Designing a nanobody against a Phnomibacter nucleotidyltransferase

The nanobody covers a surface of the Phnomibacter nucleotidyltransferase where a helix bearing aromatic and aliphatic side chains lies beside strands and loops dotted with aspartates. All structures and binding effects here are computed predictions, not experimental findings.

Target sequence: MHPIIDNNKKAIIELCKQHGIASLCVFGSVLRNDFGPESDVDFLVSYVPDQSQLEKFDAFLSLKNNLEHLLKRDVDLLDAESIDNKYLRFFINQEKQLLYGEA

Starting nanobody: EVQLQASGGGFVQPGGSLRLSCAASGATLRKKIIGWFRQAPGKEREFVSAIYTGRFLTHYYADSVKGRFTISRDNSKNTVYLQMNSLRAEDTATYYCAWIKVSPDFSKTIYWGQGTQVTVSS

Computed backbone of the complex, before any changes:
């Protein structure tokens, strides 16, 4: 795991607890050798059940901003429910690594 | 600076469909949070849908429109769309698109586009 994640893992988990997150995974270049100084950090997020869509959107805004502040990087949060393409879902599921909750 | 222009409103019967467009000029929509809001006469402006325009699509919908409305983007046209299906009288409103910017200090600033009228009536 890249140090940007390992060194911040406790803070990332705490942010997840504060934002009603069921699971958080990393994927993309942060898990590969092509992660560089300008690379975004990609996260796959799911929310606990029984949240309204507006509550999820508010959590998305806050979590993204908090993670960007913590990591000093742009962050792409991908909501698992937003993935309609089965090939994209398969690719992410093959490479993702769980940070918080259950995949 | 981003300037947003909403269009595509009109008059439609219940059960009908419309597609709204939110065209941006002055900057790309890349890595931006674009939302649709609506305001009926005598009511507060309310959230309809939002999309984060990153490498991957992340979107949210108000519970009242989920399953009927679809937000999407066309990067080649620097435009976000709201496809509205199964329209109801309650969907009658002026629809606005907006850029929602969250600053590093966690404050939210909303840059509104011009509205477009949607009227659903038999």

Numbering runs sequentially along each chain and follows no antibody scheme. Every swap is made in the binder, and each design is compared with the running best, initially the starting nanobody.

1. Does swapping lysine 31 to tyrosine gain or lose affinity? It loses a great deal of predicted affinity. In CDR1, lysine forms salt bridges with target Asp40 and Asp74, whereas tyrosine only grazes target Asp40 and Asp76. Hydrogen bonds to target Asp79 and Gln53 also disappear elsewhere, so the cost may go beyond the lost charge.

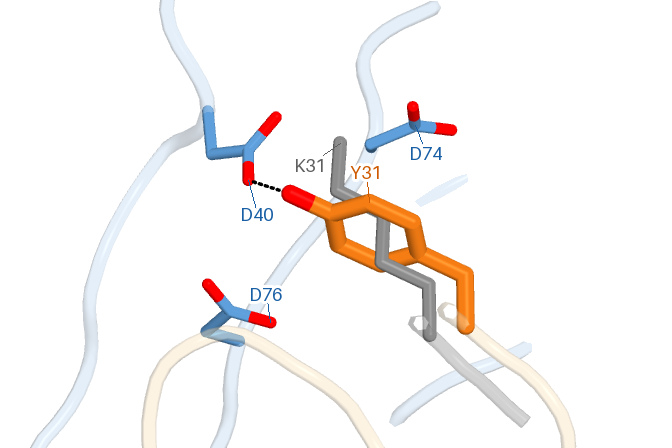
Lysine 31 to tyrosine, with the old side chain gray, the new one orange, and target Asp40, Asp74 and Asp76 blue. Only one of the repeated predictions is pictured each time, with dashes for its possible hydrogen bonds; the text follows the consensus of the predictions, so the two can differ.

2. Which direction does binding move with threonine 58 to lysine? Sharply downward, in the prediction. This CDR2 threonine rests against target Phe60 and Asp79 and hydrogen-bonds to the backbone of target Leu77 and Asp79. A long lysine may not fit, but the modelled complex is too uncertain to tell.

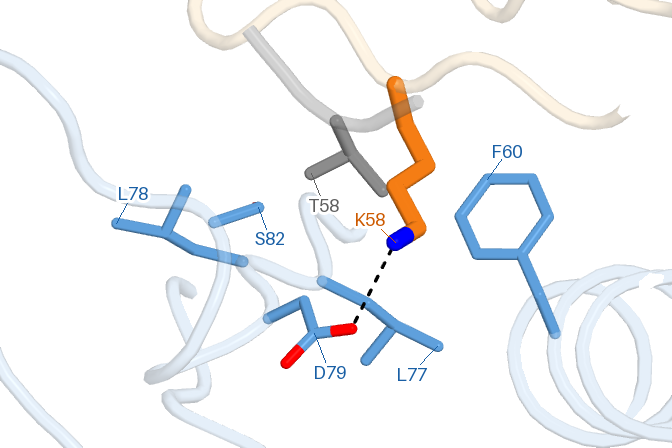
Threonine 58 to lysine, with target Phe60, Leu77 and Asp79.

3. Does swapping isoleucine 33 and phenylalanine 56 to methionine strengthen, weaken or preserve binding? It weakens it, by the computed estimate. Binder position 33 still meets target Phe57, Phe60 and Leu61, and position 56 still meets target Phe27, Leu78 and Leu88. These contacts do not explain the decline, though flexible methionines may cost more to hold in place.

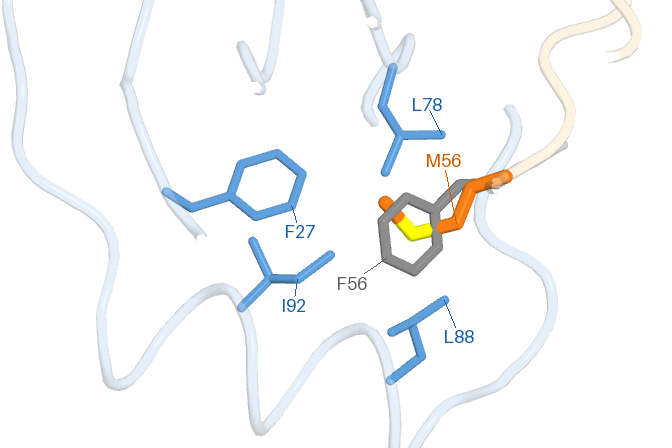
Phenylalanine 56 to methionine, with target Phe27, Leu78 and Leu88.

4. Do isoleucine 33 to tryptophan, arginine 55 to asparagine and serine 103 to proline make the binder stick better? No, predicted binding is far worse. The original residues supply, respectively, hydrophobic contact with the target helix, a salt bridge to target Asp42 and a backbone hydrogen bond to target Asn65. The new design cannot be placed reliably, and no single swap can be blamed.

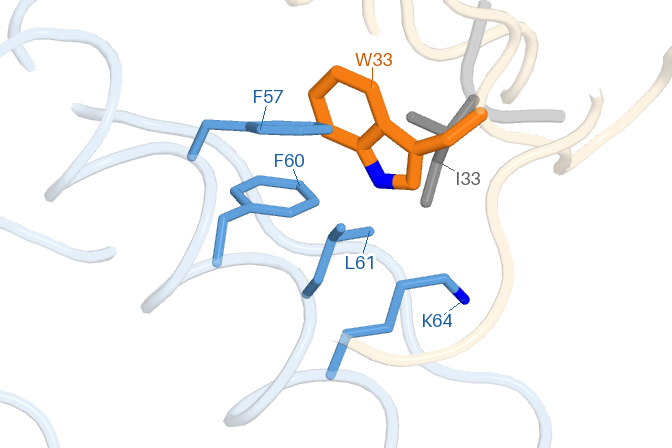
Isoleucine 33 to tryptophan, with target Phe57, Phe60, Leu61 and Lys64.

5. Should tyrosine 52 to tryptophan with phenylalanine 56 to isoleucine count as a gain-of-binding design? No, it is predicted to lose binding. Tryptophan keeps tyrosine's hydrogen bond to target Asp76, and isoleucine keeps phenylalanine's hydrophobic partners. However, binder Thr58 and Tyr60 lose their hydrogen bonds to target Asp79, suggesting that the new shapes disturb their neighbours.

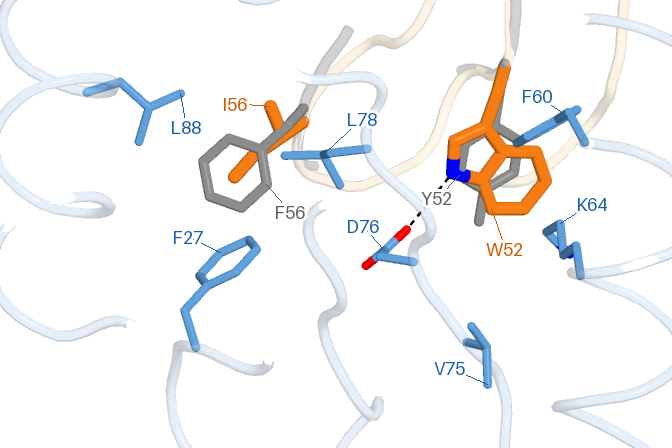
Tyrosine 52 to tryptophan and phenylalanine 56 to isoleucine, with target Phe27, Phe60, Asp76 and Leu78.

6. Is binding better after phenylalanine 56 to isoleucine, histidine 59 to asparagine and isoleucine 100 to phenylalanine, or not? It is expected to be worse. Binder position 56 trades target Phe27 and Leu88 for Ser82 and Ile83, while position 59 loses its backbone hydrogen bond to target Ser82. The new CDR3 phenylalanine adds contact with target Leu61, apparently too little to compensate.

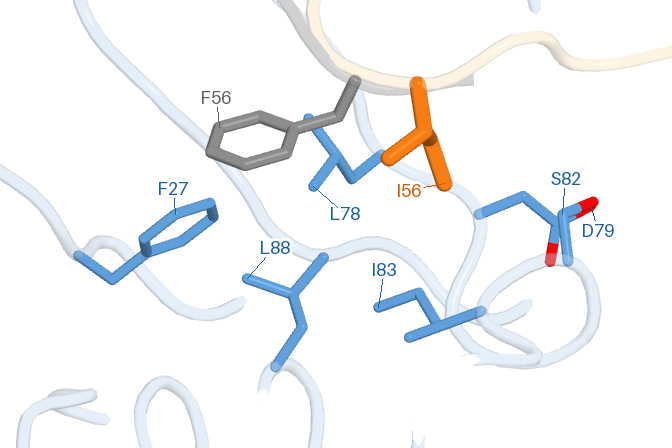
Phenylalanine 56 to isoleucine, with target Phe27, Leu78, Ser82, Ile83 and Leu88.

7. Does the design with arginine 55 to lysine, threonine 58 to asparagine and phenylalanine 106 to methionine gain or lose affinity? Predicted affinity falls steeply. Lysine keeps the salt bridge to target Asp42, asparagine keeps the hydrogen bonds to the target backbone, and methionine exchanges target Asn66 for Ser62. Binder position 58 lets go of target Phe60, and binder His59 of target Ser82. Those losses may matter, but the swaps cannot be judged separately.

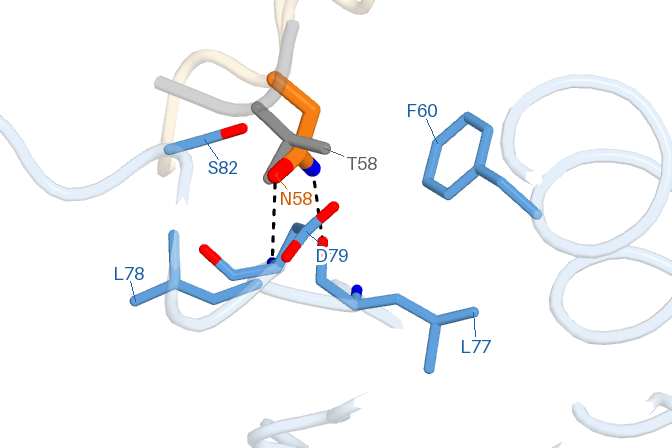
Threonine 58 to asparagine, with target Phe60, Leu77, Asp79 and Ser82.

8. Which way does binding move with isoleucine 33 to valine, tyrosine 52 to glutamine and histidine 59 to glutamine? Far downward, as modelled. Valine retains the helix contacts, and binder Gln52 hydrogen-bonds to target Lys64 and Leu77 instead of Asp76. Binder Gln59 only brushes target Ser82, and hydrogen bonds to target Asp79 vanish. The new polar contacts seem poor substitutes for the old arrangement.

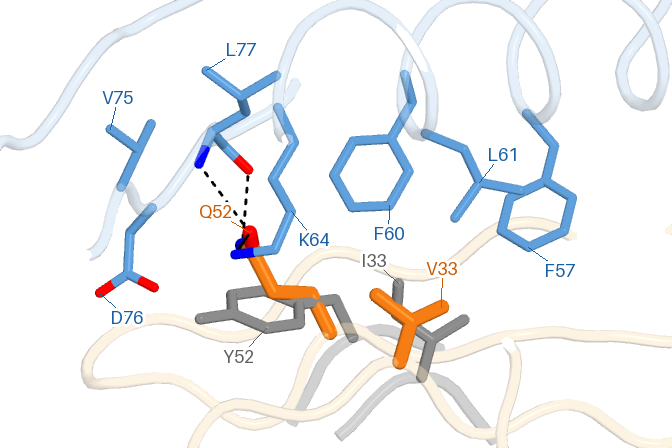
Tyrosine 52 to glutamine and isoleucine 33 to valine, with target Phe60, Lys64, Asp76 and Leu77.

9. Do leucine 57 to valine, threonine 58 to glutamate and lysine 108 to arginine strengthen, weaken or preserve binding? They weaken it, by this prediction. Valine gives up leucine's faint contacts, while arginine turns a loose approach to target Asp58 into a salt bridge. Glutamate puts a negative charge beside target Asp79, a plausible source of repulsion, and binder His59 loses hold of target Ser82.

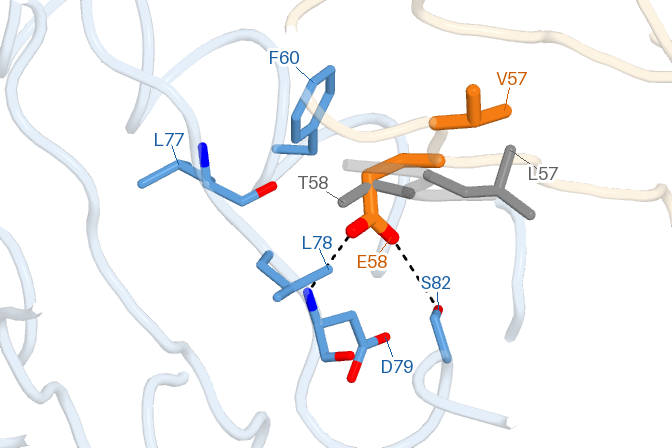
Threonine 58 to glutamate and leucine 57 to valine, with target Leu78, Asp79 and Ser82.

10. Does phenylalanine 56 to glutamate make the binder stick better? No, it makes computed binding worse. Glutamate still reaches target Leu78 and Leu88 but loses target Phe27. This greasy patch probably suits an aromatic ring better than a carboxylate, which is costly to remove from water.

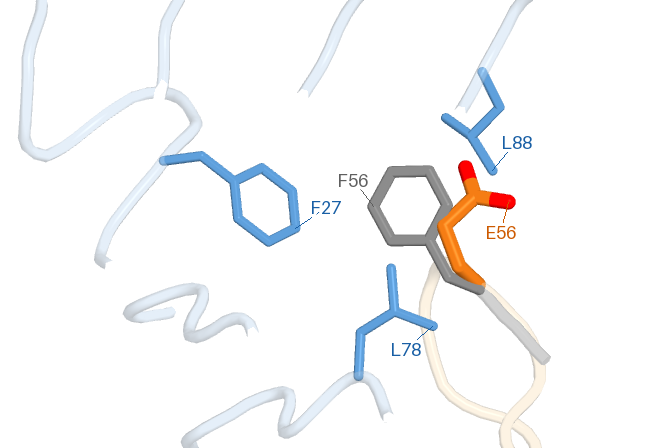
Phenylalanine 56 to glutamate, with target Phe27, Leu78 and Leu88.

11. Should leucine 57 to threonine be considered a gain-of-binding swap? Yes, it gains predicted binding, and this design becomes the running best. Both residues merely skim target Leu78 and Ser82, so the contacts do not explain the gain. A smaller, polar side chain may suit this peripheral CDR2 position.

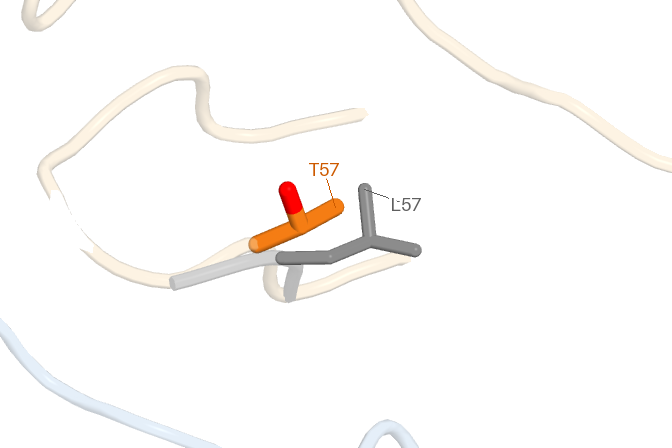
Leucine 57 to threonine, with no target residue near enough to be drawn.

12. Is binding better after arginine 55 to glycine, phenylalanine 56 to aspartate and threonine 57 to methionine, or not? It is predicted to be much worse. Glycine forfeits the salt bridge to target Asp42, aspartate loses target Phe27, and methionine stays peripheral. Removing a positive charge while adding a negative one probably sits badly with this acidic surface.

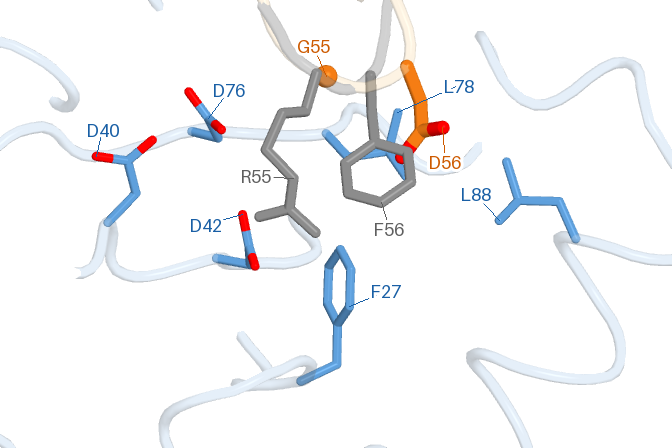
Phenylalanine 56 to aspartate and arginine 55 to glycine, with target Phe27, Asp42, Asp76 and Leu78.

13. Does tyrosine 52 to isoleucine with arginine 55 to serine gain or lose affinity? It loses heavily in modelled affinity. Isoleucine touches target Phe57 and Phe60 but lacks tyrosine's reach to target Lys64 and Asp76. Serine replaces the salt bridge to target Asp42 with hydrogen bonds to target Asp40 and Asp76. Either swap could account for the drop.

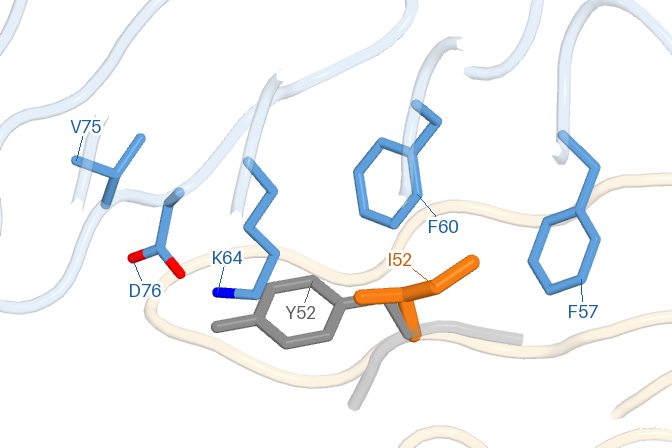
Tyrosine 52 to isoleucine, with target Phe57, Phe60, Lys64 and Asp76.

14. Which direction does binding move with arginine 55 to lysine and lysine 108 to arginine? Upward, in the prediction, and both swaps join Thr57 in the running best. Binder Lys55 keeps the salt bridge to target Asp42 and adds a backbone hydrogen bond to target Asp76. In CDR3, Arg108 engages where lysine hardly did, lying against target Leu61 and forming a salt bridge and hydrogen bond with target Asp58. Each swap appears earlier in a losing design, which shows how little a combined outcome says about its parts.

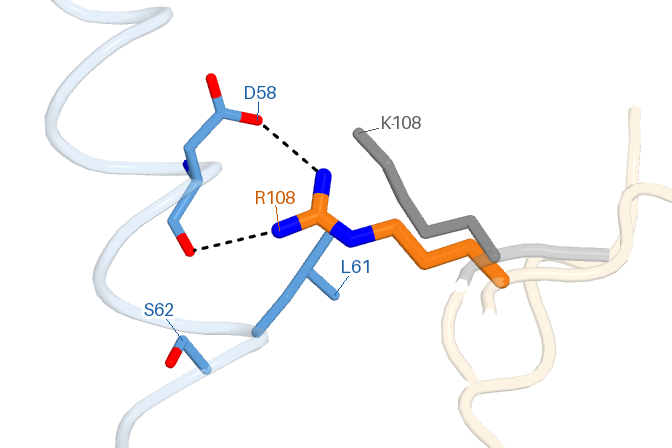
Lysine 108 to arginine, with target Asp58, Leu61 and Ser62.

15. Do isoleucine 33 to proline, threonine 58 to asparagine and phenylalanine 106 to leucine strengthen, weaken or preserve binding? They strengthen it, by the computed estimate, and all three enter the running best. Proline retains target Phe57 and Leu61 but not Phe60. Asparagine keeps the hydrogen bonds to the target backbone and, unlike in design 7, nestles against target Phe60, Leu78 and Ser82. Position 106 moves from target Asn65 and Asn66 to His19, Asp58, Ala59 and Ser62. Binder Lys31 loses its salt bridges while framework contacts shift, suggesting that the whole nanobody resettles.

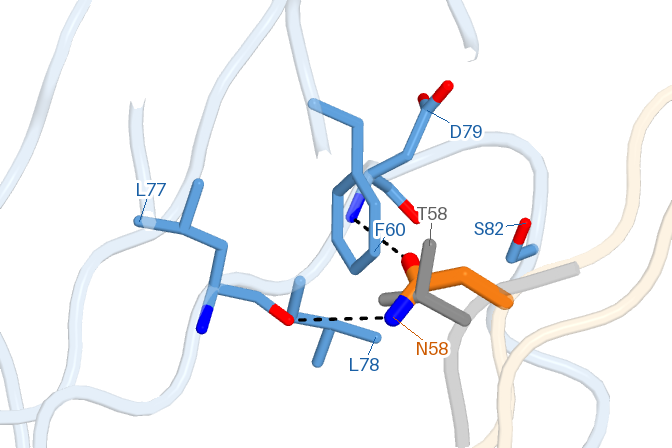
Threonine 58 to asparagine, with target Phe60, Leu77, Leu78, Asp79 and Ser82.

16. Do histidine 59 to valine, valine 102 to isoleucine and leucine 106 to threonine make the binder stick better? No, expected binding is worse. Binder position 59 loses hydrogen bonds to target Ser82 and Asp84, and position 102 trades target Asp58 for Ser62. Threonine makes only glancing contact where leucine fits closely. The losses at 59 and 106 are plausible causes, though neither is isolated.

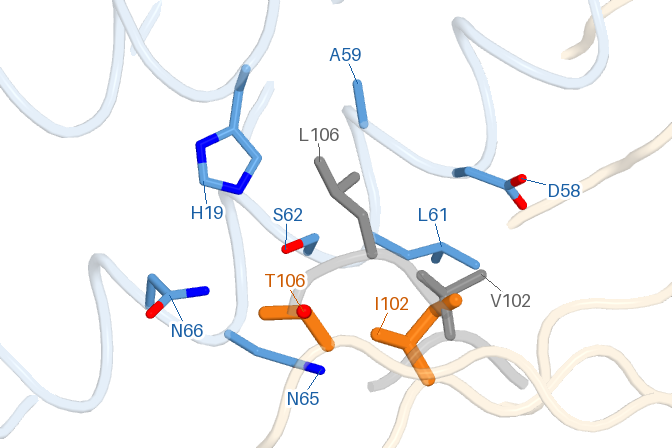
Valine 102 to isoleucine and leucine 106 to threonine, with target His19, Asp58, Leu61 and Ser62.

The overall best is design 15, which is predicted to bind far better than the starting nanobody and has a confidently modelled interface. It carries Pro33, Lys55, Thr57, Asn58, Leu106 and Arg108.

Final nanobody: EVQLQASGGGFVQPGGSLRLSCAASGATLRKKPIGWFRQAPGKEREFVSAIYTGKFTNHYYADSVKGRFTISRDNSKNTVYLQMNSLRAEDTATYYCAWIKVSPDLSRTIYWGQGTQVTVSS

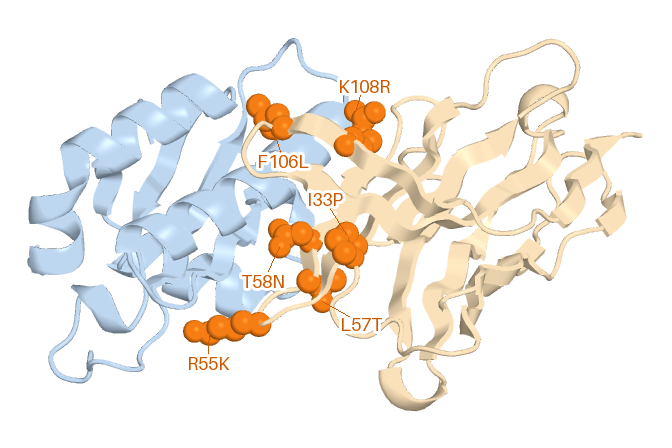
The whole final complex, with the target pale blue, the binder pale orange and the side chains that differ from the start as orange spheres.

The predictions favor hydrophobic cover for target Leu54, Phe57, Phe60 and Leu61, supplied by binder Pro33, Phe37, Phe47, Tyr52, Ile100 and Val102, with Leu106 farther along the helix. They favor keeping binder Tyr52, and binder Phe56 against target Phe27, Leu78 and Leu88. Positive side chains at binder positions 55 and 108 pair with target Asp42 and Asp58. A compact, neutral hydrogen-bonding residue at binder position 58, together with His59 and Tyr60, holds the target stretch from Leu77 to Asp84, and threonine is preferred to leucine at binder position 57.

The predictions disfavor tyrosine at binder position 31, glutamate at 56 and lysine at 58. Less directly, because the evidence comes from combined swaps, they argue against glutamate at 58, tryptophan at 33, removing the charge at 55, and replacing the binder's Tyr52 or His59.